# Minibinder design against a Leptospira DUF4416 protein

Our target is a DUF4416 domain-containing protein from Leptospira.

Target sequence: MPQEILERPPGASFFLIVSYENEDTFFELKNLAEKKFSKIMYESILLPKWIPDETEREFAYPGRYTKVLSFKQRIHREEIVEKKKECLEFQILLQKKDLSVLLIPGYVTSHNIVITKSKDDFHRMYLFQGVFAETVYYFTRGVLQPLSSTQSYFKEKEVIYFFNTLRESYEFNKFKS

Starting binder: MDFKRFLKLGVDEFMGRNLIKRYKADPDDLLVLKMFKFYDEDDNLYDPKEIIKLIKESVEEMQ

A model of the two together, with the target as the first chain:
């Protein structure tokens, strides 16, 4: 008799949205991230400036520039909580050097693209240790689309194009490792 | 097709195939080069002209 089976899903592709003030901060962040996570797979060009949502207004101070980094090593989705905590540690470490950065870790799957947040809201799912997941894109009928709740940042053409390319790369590679 | 020449320029197999596909569909569509930075193993930024040259040669070799 067939039964419901709980199985760990395939590894997800890991990425960071990086909001930073200057190139010194960005290069130092890349060094920290490669030591902690893995070699970088892709780096975007300058994307539209990250704008924190209302729930982040009090503590999230975006830099002048935004890029996205994706990493070669996949993660299990539940590891995103630890990645969020490590990103907060990087922000503190760099701030002590007077280098300001805002980091938003997330992951890519076949079905969606998810980011992490530290505040509750109607479109977020609580994970654990104070970390929330927010789906920003879903994949349907060959197209990566934002949800109605998705921040306008993710609706910019350049941002959609970059993340769609990440998903295509994930699909191309997901059974090779 | 051997993608080792792309790899030397920091372009993995997926991205190499993607670039070729887009160039074949529209020779002026190199949006990926405008949206992505590519670095070799020593973190040197590649020259976009070298990637464009390789794309064109690859498409010609397929004909």
């Amino acid at each position: 008799m067939p039964q419901e089976i709980l199985e760990r899903p395939p590894g997800a592709s890991f990425f960071l949205i990086v909001s930073y003030e200057n190139e010194d901060t960005f290069f130092e962040l890349k060094n920290l991230a490669e030591k902690k996570f893995s070699k970088i797979m892709y780096e975007s060009i300058l994307l539209p400036k990250w704008i924190p949502d209302e729930t982040e207004r009090e503590f999230a101070y975006p830099g002048r520039y935004t890029k996205v980094l994706s990493f070669k090593q996949r993660i299990h989705r539940e590891e995103i909580v630890e990645k969020k905590k490590e990103c907060l540690e990087f922000q503190i470490l760099l701030q002590k050097k007077d280098l300001s950065v805002l980091l938003i870790p997330g992951y890519v799957t076949s079905h969606n693209i998810v980011i992490t947040k530290s505040k509750d809201d109607f479109h977020r799912m609580y994970l654990f240790q104070g970390v929330f997941a927010e789906t920003v894109y879903y994949f349907t009928r060959g197209v990566l689309q934002p949800l109605s709740s998705t921040q306008s940042y993710f609706k910019e053409k350049e941002v959609i194009y970059f993340f769609n390319t990440l998903r295509e790369s994930y699909e191309f590679n997901k059974f090779k490792s | 097709m051997d993608f080792k020449r792309f790899l030397k320029l920091g372009v993995d197999e997926f991205m190499g195939r993607n670039l070729i596909k887009r160039y074949k569909a529209d020779p002026d569509d190199l949006l990926v080069l405008k949206m992505f930075k590519f670095y070799d193993e020593d973190d040197n930024l590649y020259d976009p002209k070298e990637i464009i040259k390789l794309i064109k040669e690859s498409v010609e070799e397929m004909q």

Every structure and binding effect we discuss comes from computation rather than measurement.

## Around the target's Y161 and I45

Our first mutant combines N18K, in the binder's second helix, with I55V, in its fourth, and is predicted to boost binding. N18 only grazes the target's T165 and E168, whereas the longer, positive lysine lies against T165 and forms a salt bridge with E168. Elsewhere, the binder's R22 and V32 lose contact with the target's Y161. Position 55 has no lasting target contact either way, so lysine is the likelier cause, though the edits are not tested apart. This becomes the current lead.

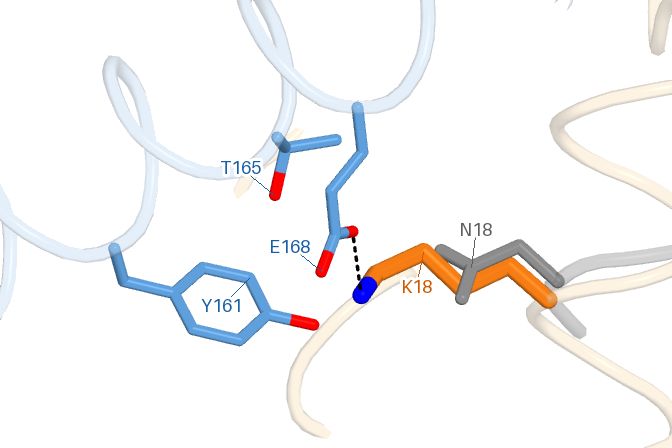
N18K beside the target's Y161, T165 and E168, with the old side chain gray, the new one orange and target residues blue. Throughout, dashed lines are the polar contacts of just the one model drawn; the text follows the consensus of the predictions, so the two can differ.

Next we take D12Y, in a loop, with M35W, in the third helix. The pair is predicted to diminish binding sharply. In the current lead, D12 hydrogen-bonds to the target's Y42, while M35 makes a backbone hydrogen bond with the target's I45 and rests against I45, E158 and Y161. Larger rings may crowd either site, but the mutant has no reliable modelled arrangement to inspect.

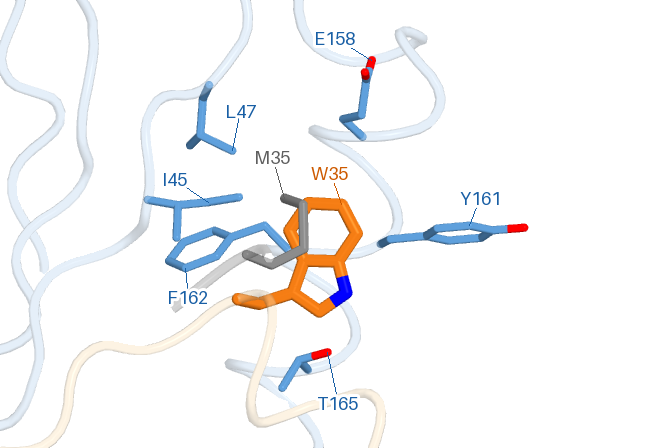
M35W among target residues including I45, E158 and Y161.

What about reversing a charge in the second helix? R22E is predicted to boost binding greatly. Where arginine has no stable contact in the current lead, glutamate hydrogen-bonds to the target's Y161, and the backbone of the binder's V32 now does too. A carboxylate is a good acceptor for a tyrosine hydroxyl, which plausibly explains the gain. It comes even though the binder's M35 stops leaning on the target's I45, and the binder's K37 approaches the like-charged target K67. We keep R22E.

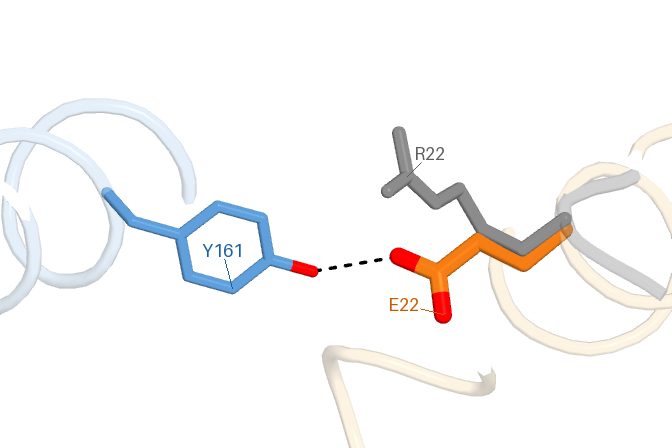
R22E beside the target's Y161.

With L31I, in the third helix, predicted binding is essentially unchanged. Both side chains rest against the target's Y161, which seems indifferent to where they branch. We stay with leucine.

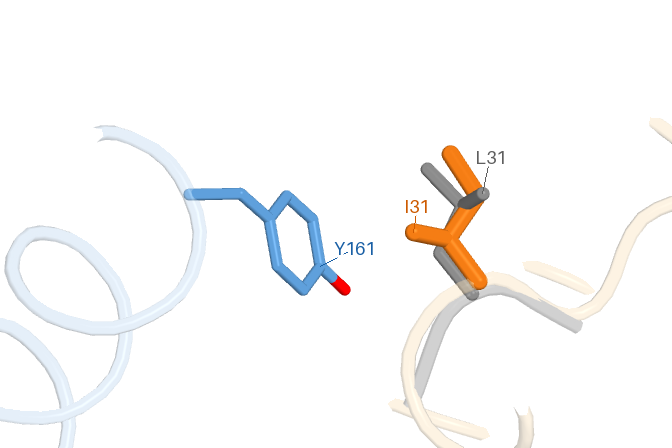
L31I next to the target's Y161.

Now we pair M35S with K37L, in the loop after that helix, and together they are predicted to boost binding. Both positions keep their backbone hydrogen bonds, to the target's I45 and E43 respectively. Serine still touches the target's Y161 but leaves E158, and the binder's K18 now reaches Y161 too. Leucine lies along the target's E43, S44 and I45, with S44 a new contact, and removes the positive charge near K67. This mutant alone cannot divide the credit, and both edits join the current lead.

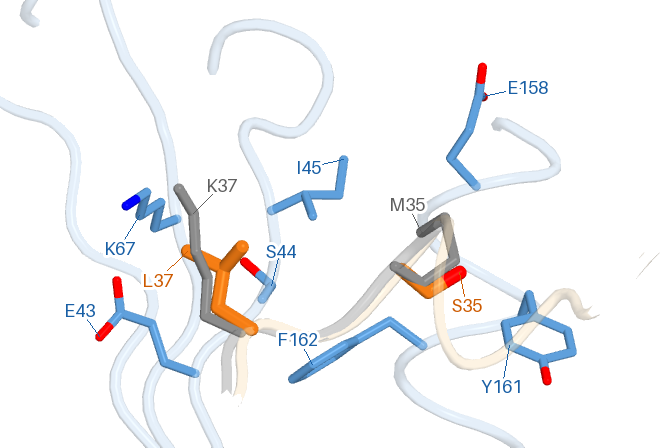
M35S and K37L with the target's E43, S44, I45, K67, E158 and Y161.

## The target helix from T165 to F172

In the binder's second helix, E13Y with F14A is predicted to diminish binding severely. Position 13 touches the target's F172 before and after. F14, however, spreads across the target's T165, E168, S169 and F172, while alanine reaches only S169 and F172, and the binder shifts on the target. Losing that broad ring is the likely cost, though E13Y may contribute.

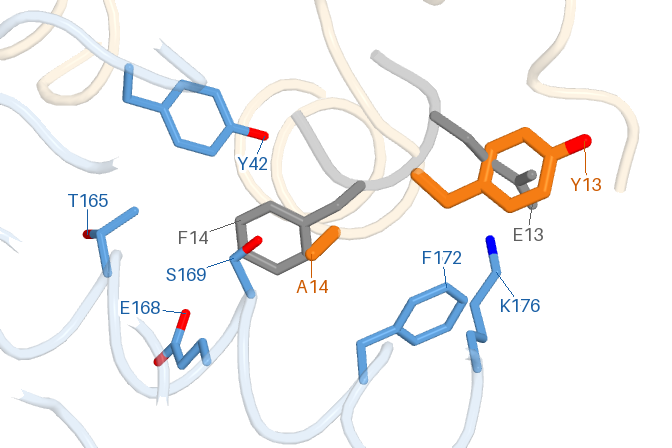
E13Y and F14A facing the target's T165, E168, S169 and F172.

Suppose we combine D12F and F14H. This is predicted to diminish binding heavily as well. Phenylalanine cannot reproduce aspartate's side-chain hydrogen bonding near the target's Y42, and histidine offers the target helix a smaller, more polar ring. Either could matter, but with no dependable placement of the binder, we are reasoning from chemistry alone.

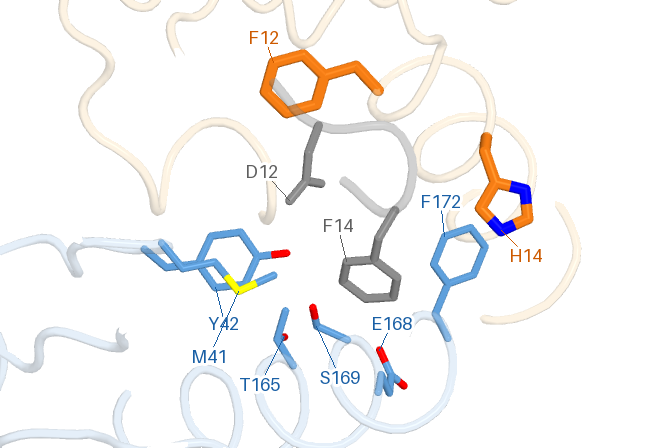
D12F and F14H laid onto the earlier design's pose, near the target's Y42, T165, E168, S169 and F172.

Then comes the loop edit V11F with F14W, a combination predicted to diminish binding greatly. Position 11 has no persistent target contact in either form, and tryptophan meets the same target residues as F14. Yet the binder's M15 loses the target's T165, and its K18 loses the target's Y161. Perhaps the larger ring displaces its neighbours, or perhaps F11 disturbs the binder's fold. We retain none of these pairs.

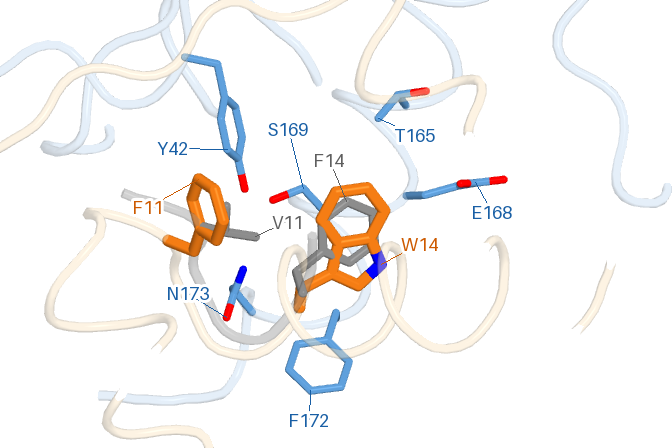
V11F and F14W with the target's Y42, T165, E168, S169 and F172.

## The binder's third helix and the loop beyond it

Y46V, a single edit in a binder loop, is predicted to boost binding. Neither tyrosine nor valine stays in touch with the target, so the contacts do not explain this result. V46 goes into the current lead.

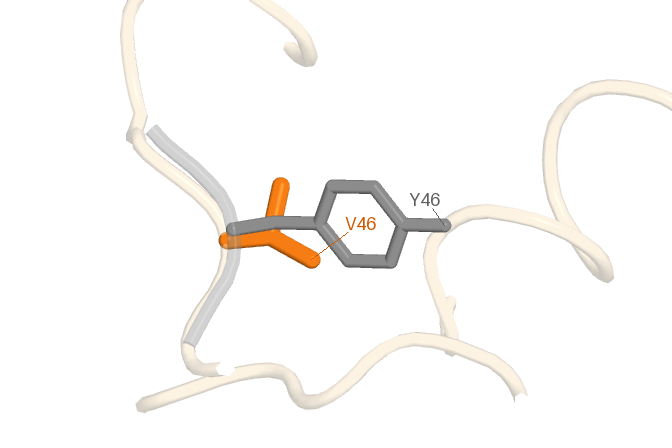
Y46V, with no target residue near enough to be drawn.

What if we restore lysine with L37K? Predicted binding hardly moves. The backbone bond to the target's E43 survives, although the S44 contact goes and the like charge near K67 returns. This suggests that the earlier paired gain owes more to M35S than to K37L. The current lead keeps leucine.

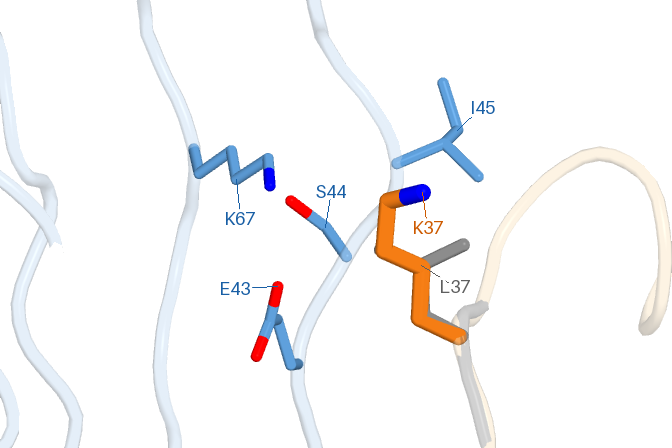
L37K beside the target's E43, S44, I45 and K67.

An aromatic at the same position, L37Y, is also predicted to leave binding about level. Tyrosine preserves leucine's contacts and additionally touches the target's K67. Notice that three quite different residues share the backbone bond to E43, which may matter more than the side chain. Leucine stays.

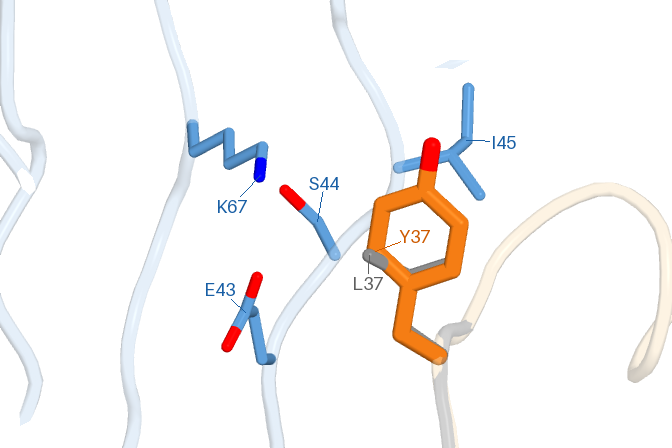
L37Y alongside the target's E43, S44, I45 and K67.

Back in the third helix, L31A with S35T makes little predicted difference. Even alanine reaches the target's Y161. Threonine keeps serine's backbone bond to the target's I45 and its contact with Y161, and adds F162. Both edits appear tolerated, although opposing effects could cancel, and we adopt neither.

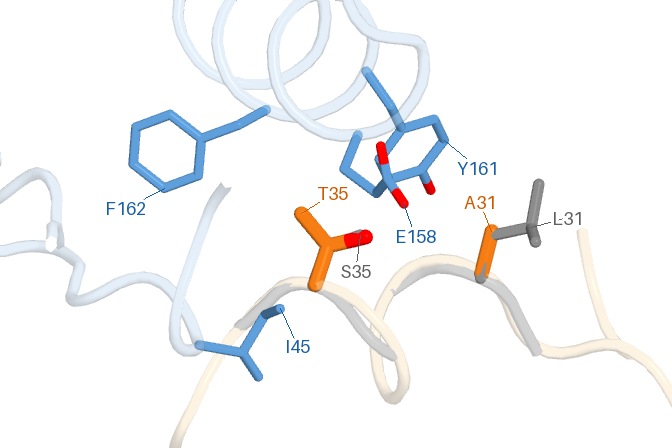
L31A and S35T near the target's I45, E158, Y161 and F162.

For L31M, the prediction is again no appreciable change. Flexible methionine meets the target's Y161 just as leucine does, so this position seems to accept nonpolar side chains of various shapes. The current lead stands.

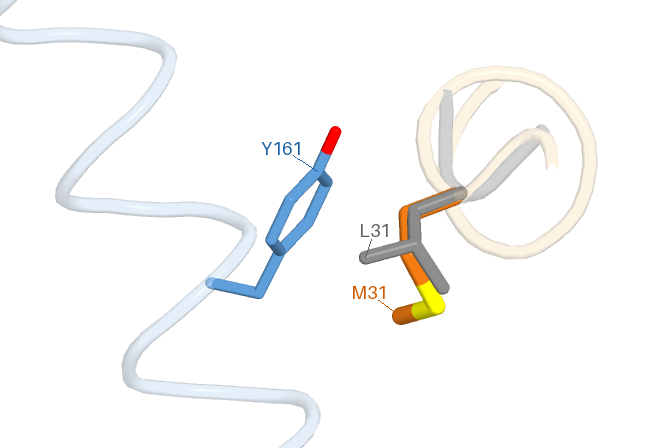
L31M next to the target's Y161.

## Across the target's helix and strand

Now consider R17I in the second helix with K34I in the third, which are predicted to diminish binding steeply. Position 17 still rests on the target's F172, and position 34 still only brushes I45. The binder's K18 loses the target's Y161, but the contacts do not clearly account for so large a drop. Replacing charged, helix-friendly residues with branched hydrophobic ones may unsettle the binder itself.

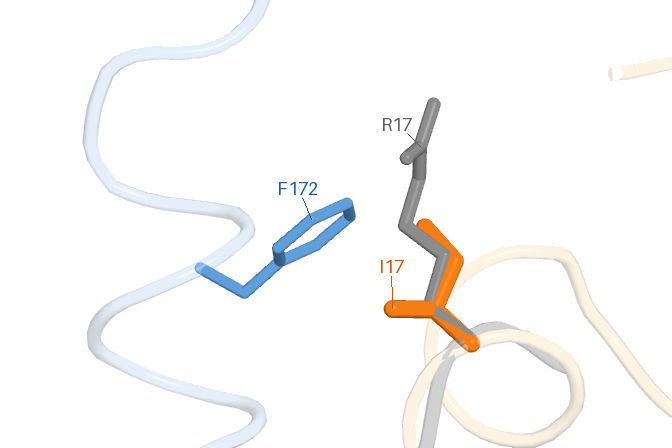
R17I beside the target's F172.

Combining S35L with the loop edit Y39W is predicted to diminish binding drastically. In the current lead, S35 sits against the target's Y161, and the binder's Y39 hydrogen-bonds to the target's E43. Both replacements add bulk, and tryptophan lacks tyrosine's hydroxyl. No trustworthy bound structure emerges, so the cause remains open.

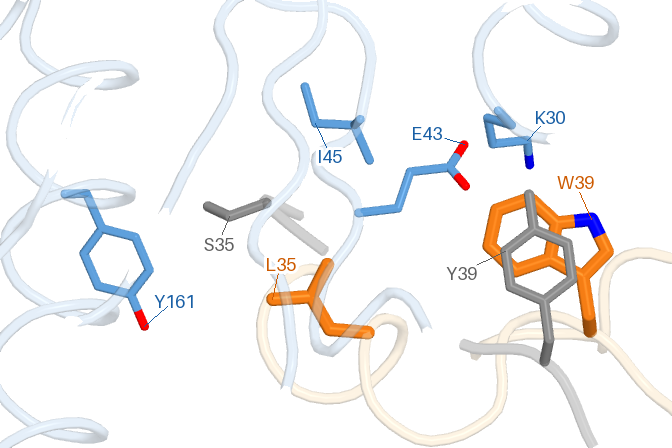
S35L and Y39W laid onto the earlier design's pose, with the target's K30, E43, I45 and Y161.

We turn to V32M in the third helix and F36K just beyond it. They are predicted to diminish binding by a wide margin. F36 spans the target's Y42, F162 and T165, whereas lysine retains only Y42. The binder's F14 and M15 also lose T165, and its K18 loses the target's Y161. New contacts from M32 to Y161 and T165 do not compensate, nor does a salt bridge between the binder's D43 and the target's K39. The likeliest problem is a charge replacing a ring in an aromatic patch, though F36K is not tested alone. We keep neither edit.

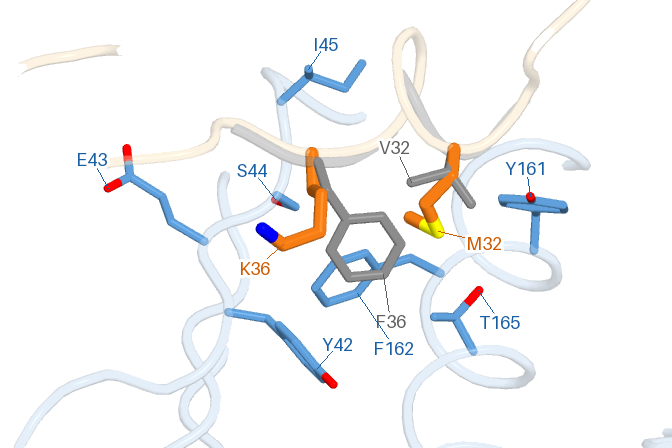
V32M and F36K among the target's Y42, Y161, F162 and T165.

## The whole interface

The best design in our series carries N18K, R22E, M35S, K37L, Y46V and I55V, which together are predicted to boost binding greatly over the start.

Its sequence: MDFKRFLKLGVDEFMGRKLIKEYKADPDDLLVLKSFLFYDEDDNLVDPKEIIKLVKESVEEMQ

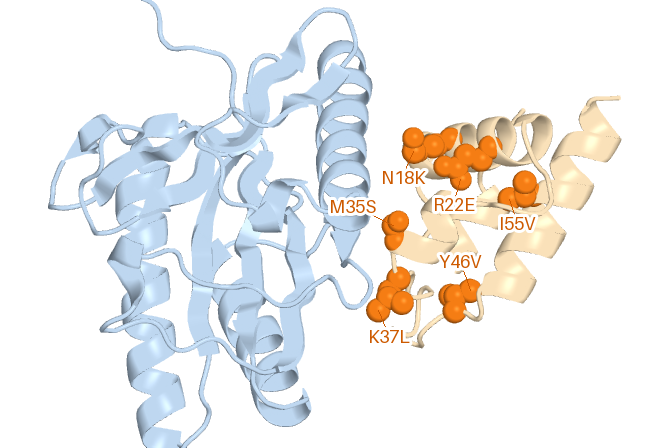
The whole final complex, with the target pale blue, the binder pale orange and side chains that differ from the start as orange spheres.

So what does this target want? The predictions favor a hydrophobic centre, with the binder's F14 against the target helix from T165 to F172, and its M15 and F36 bridging the target's Y42 and T165. Around that centre they favor matched polar partners: most clearly glutamate at binder position 22 for the target's Y161, and probably lysine at 18 for E168. The best design also hydrogen-bonds through D12 and Y39 to the target's Y42 and E43. Its E13 and R17 rest on the target's F172, with E13 forming a salt bridge to K176.

Binder positions 35 and 37 supply backbone bonds to the target's I45 and E43. A small residue, serine or threonine, is favored at 35, while 37 and 31 allow variety. Valine is favored over tyrosine at 46 for reasons the contacts leave unclear. The predictions argue against replacing F14, putting a charge at 36, adding bulky residues at 12, 35 or 39, or making 17 and 34 isoleucine, although each of these warnings rests on paired edits.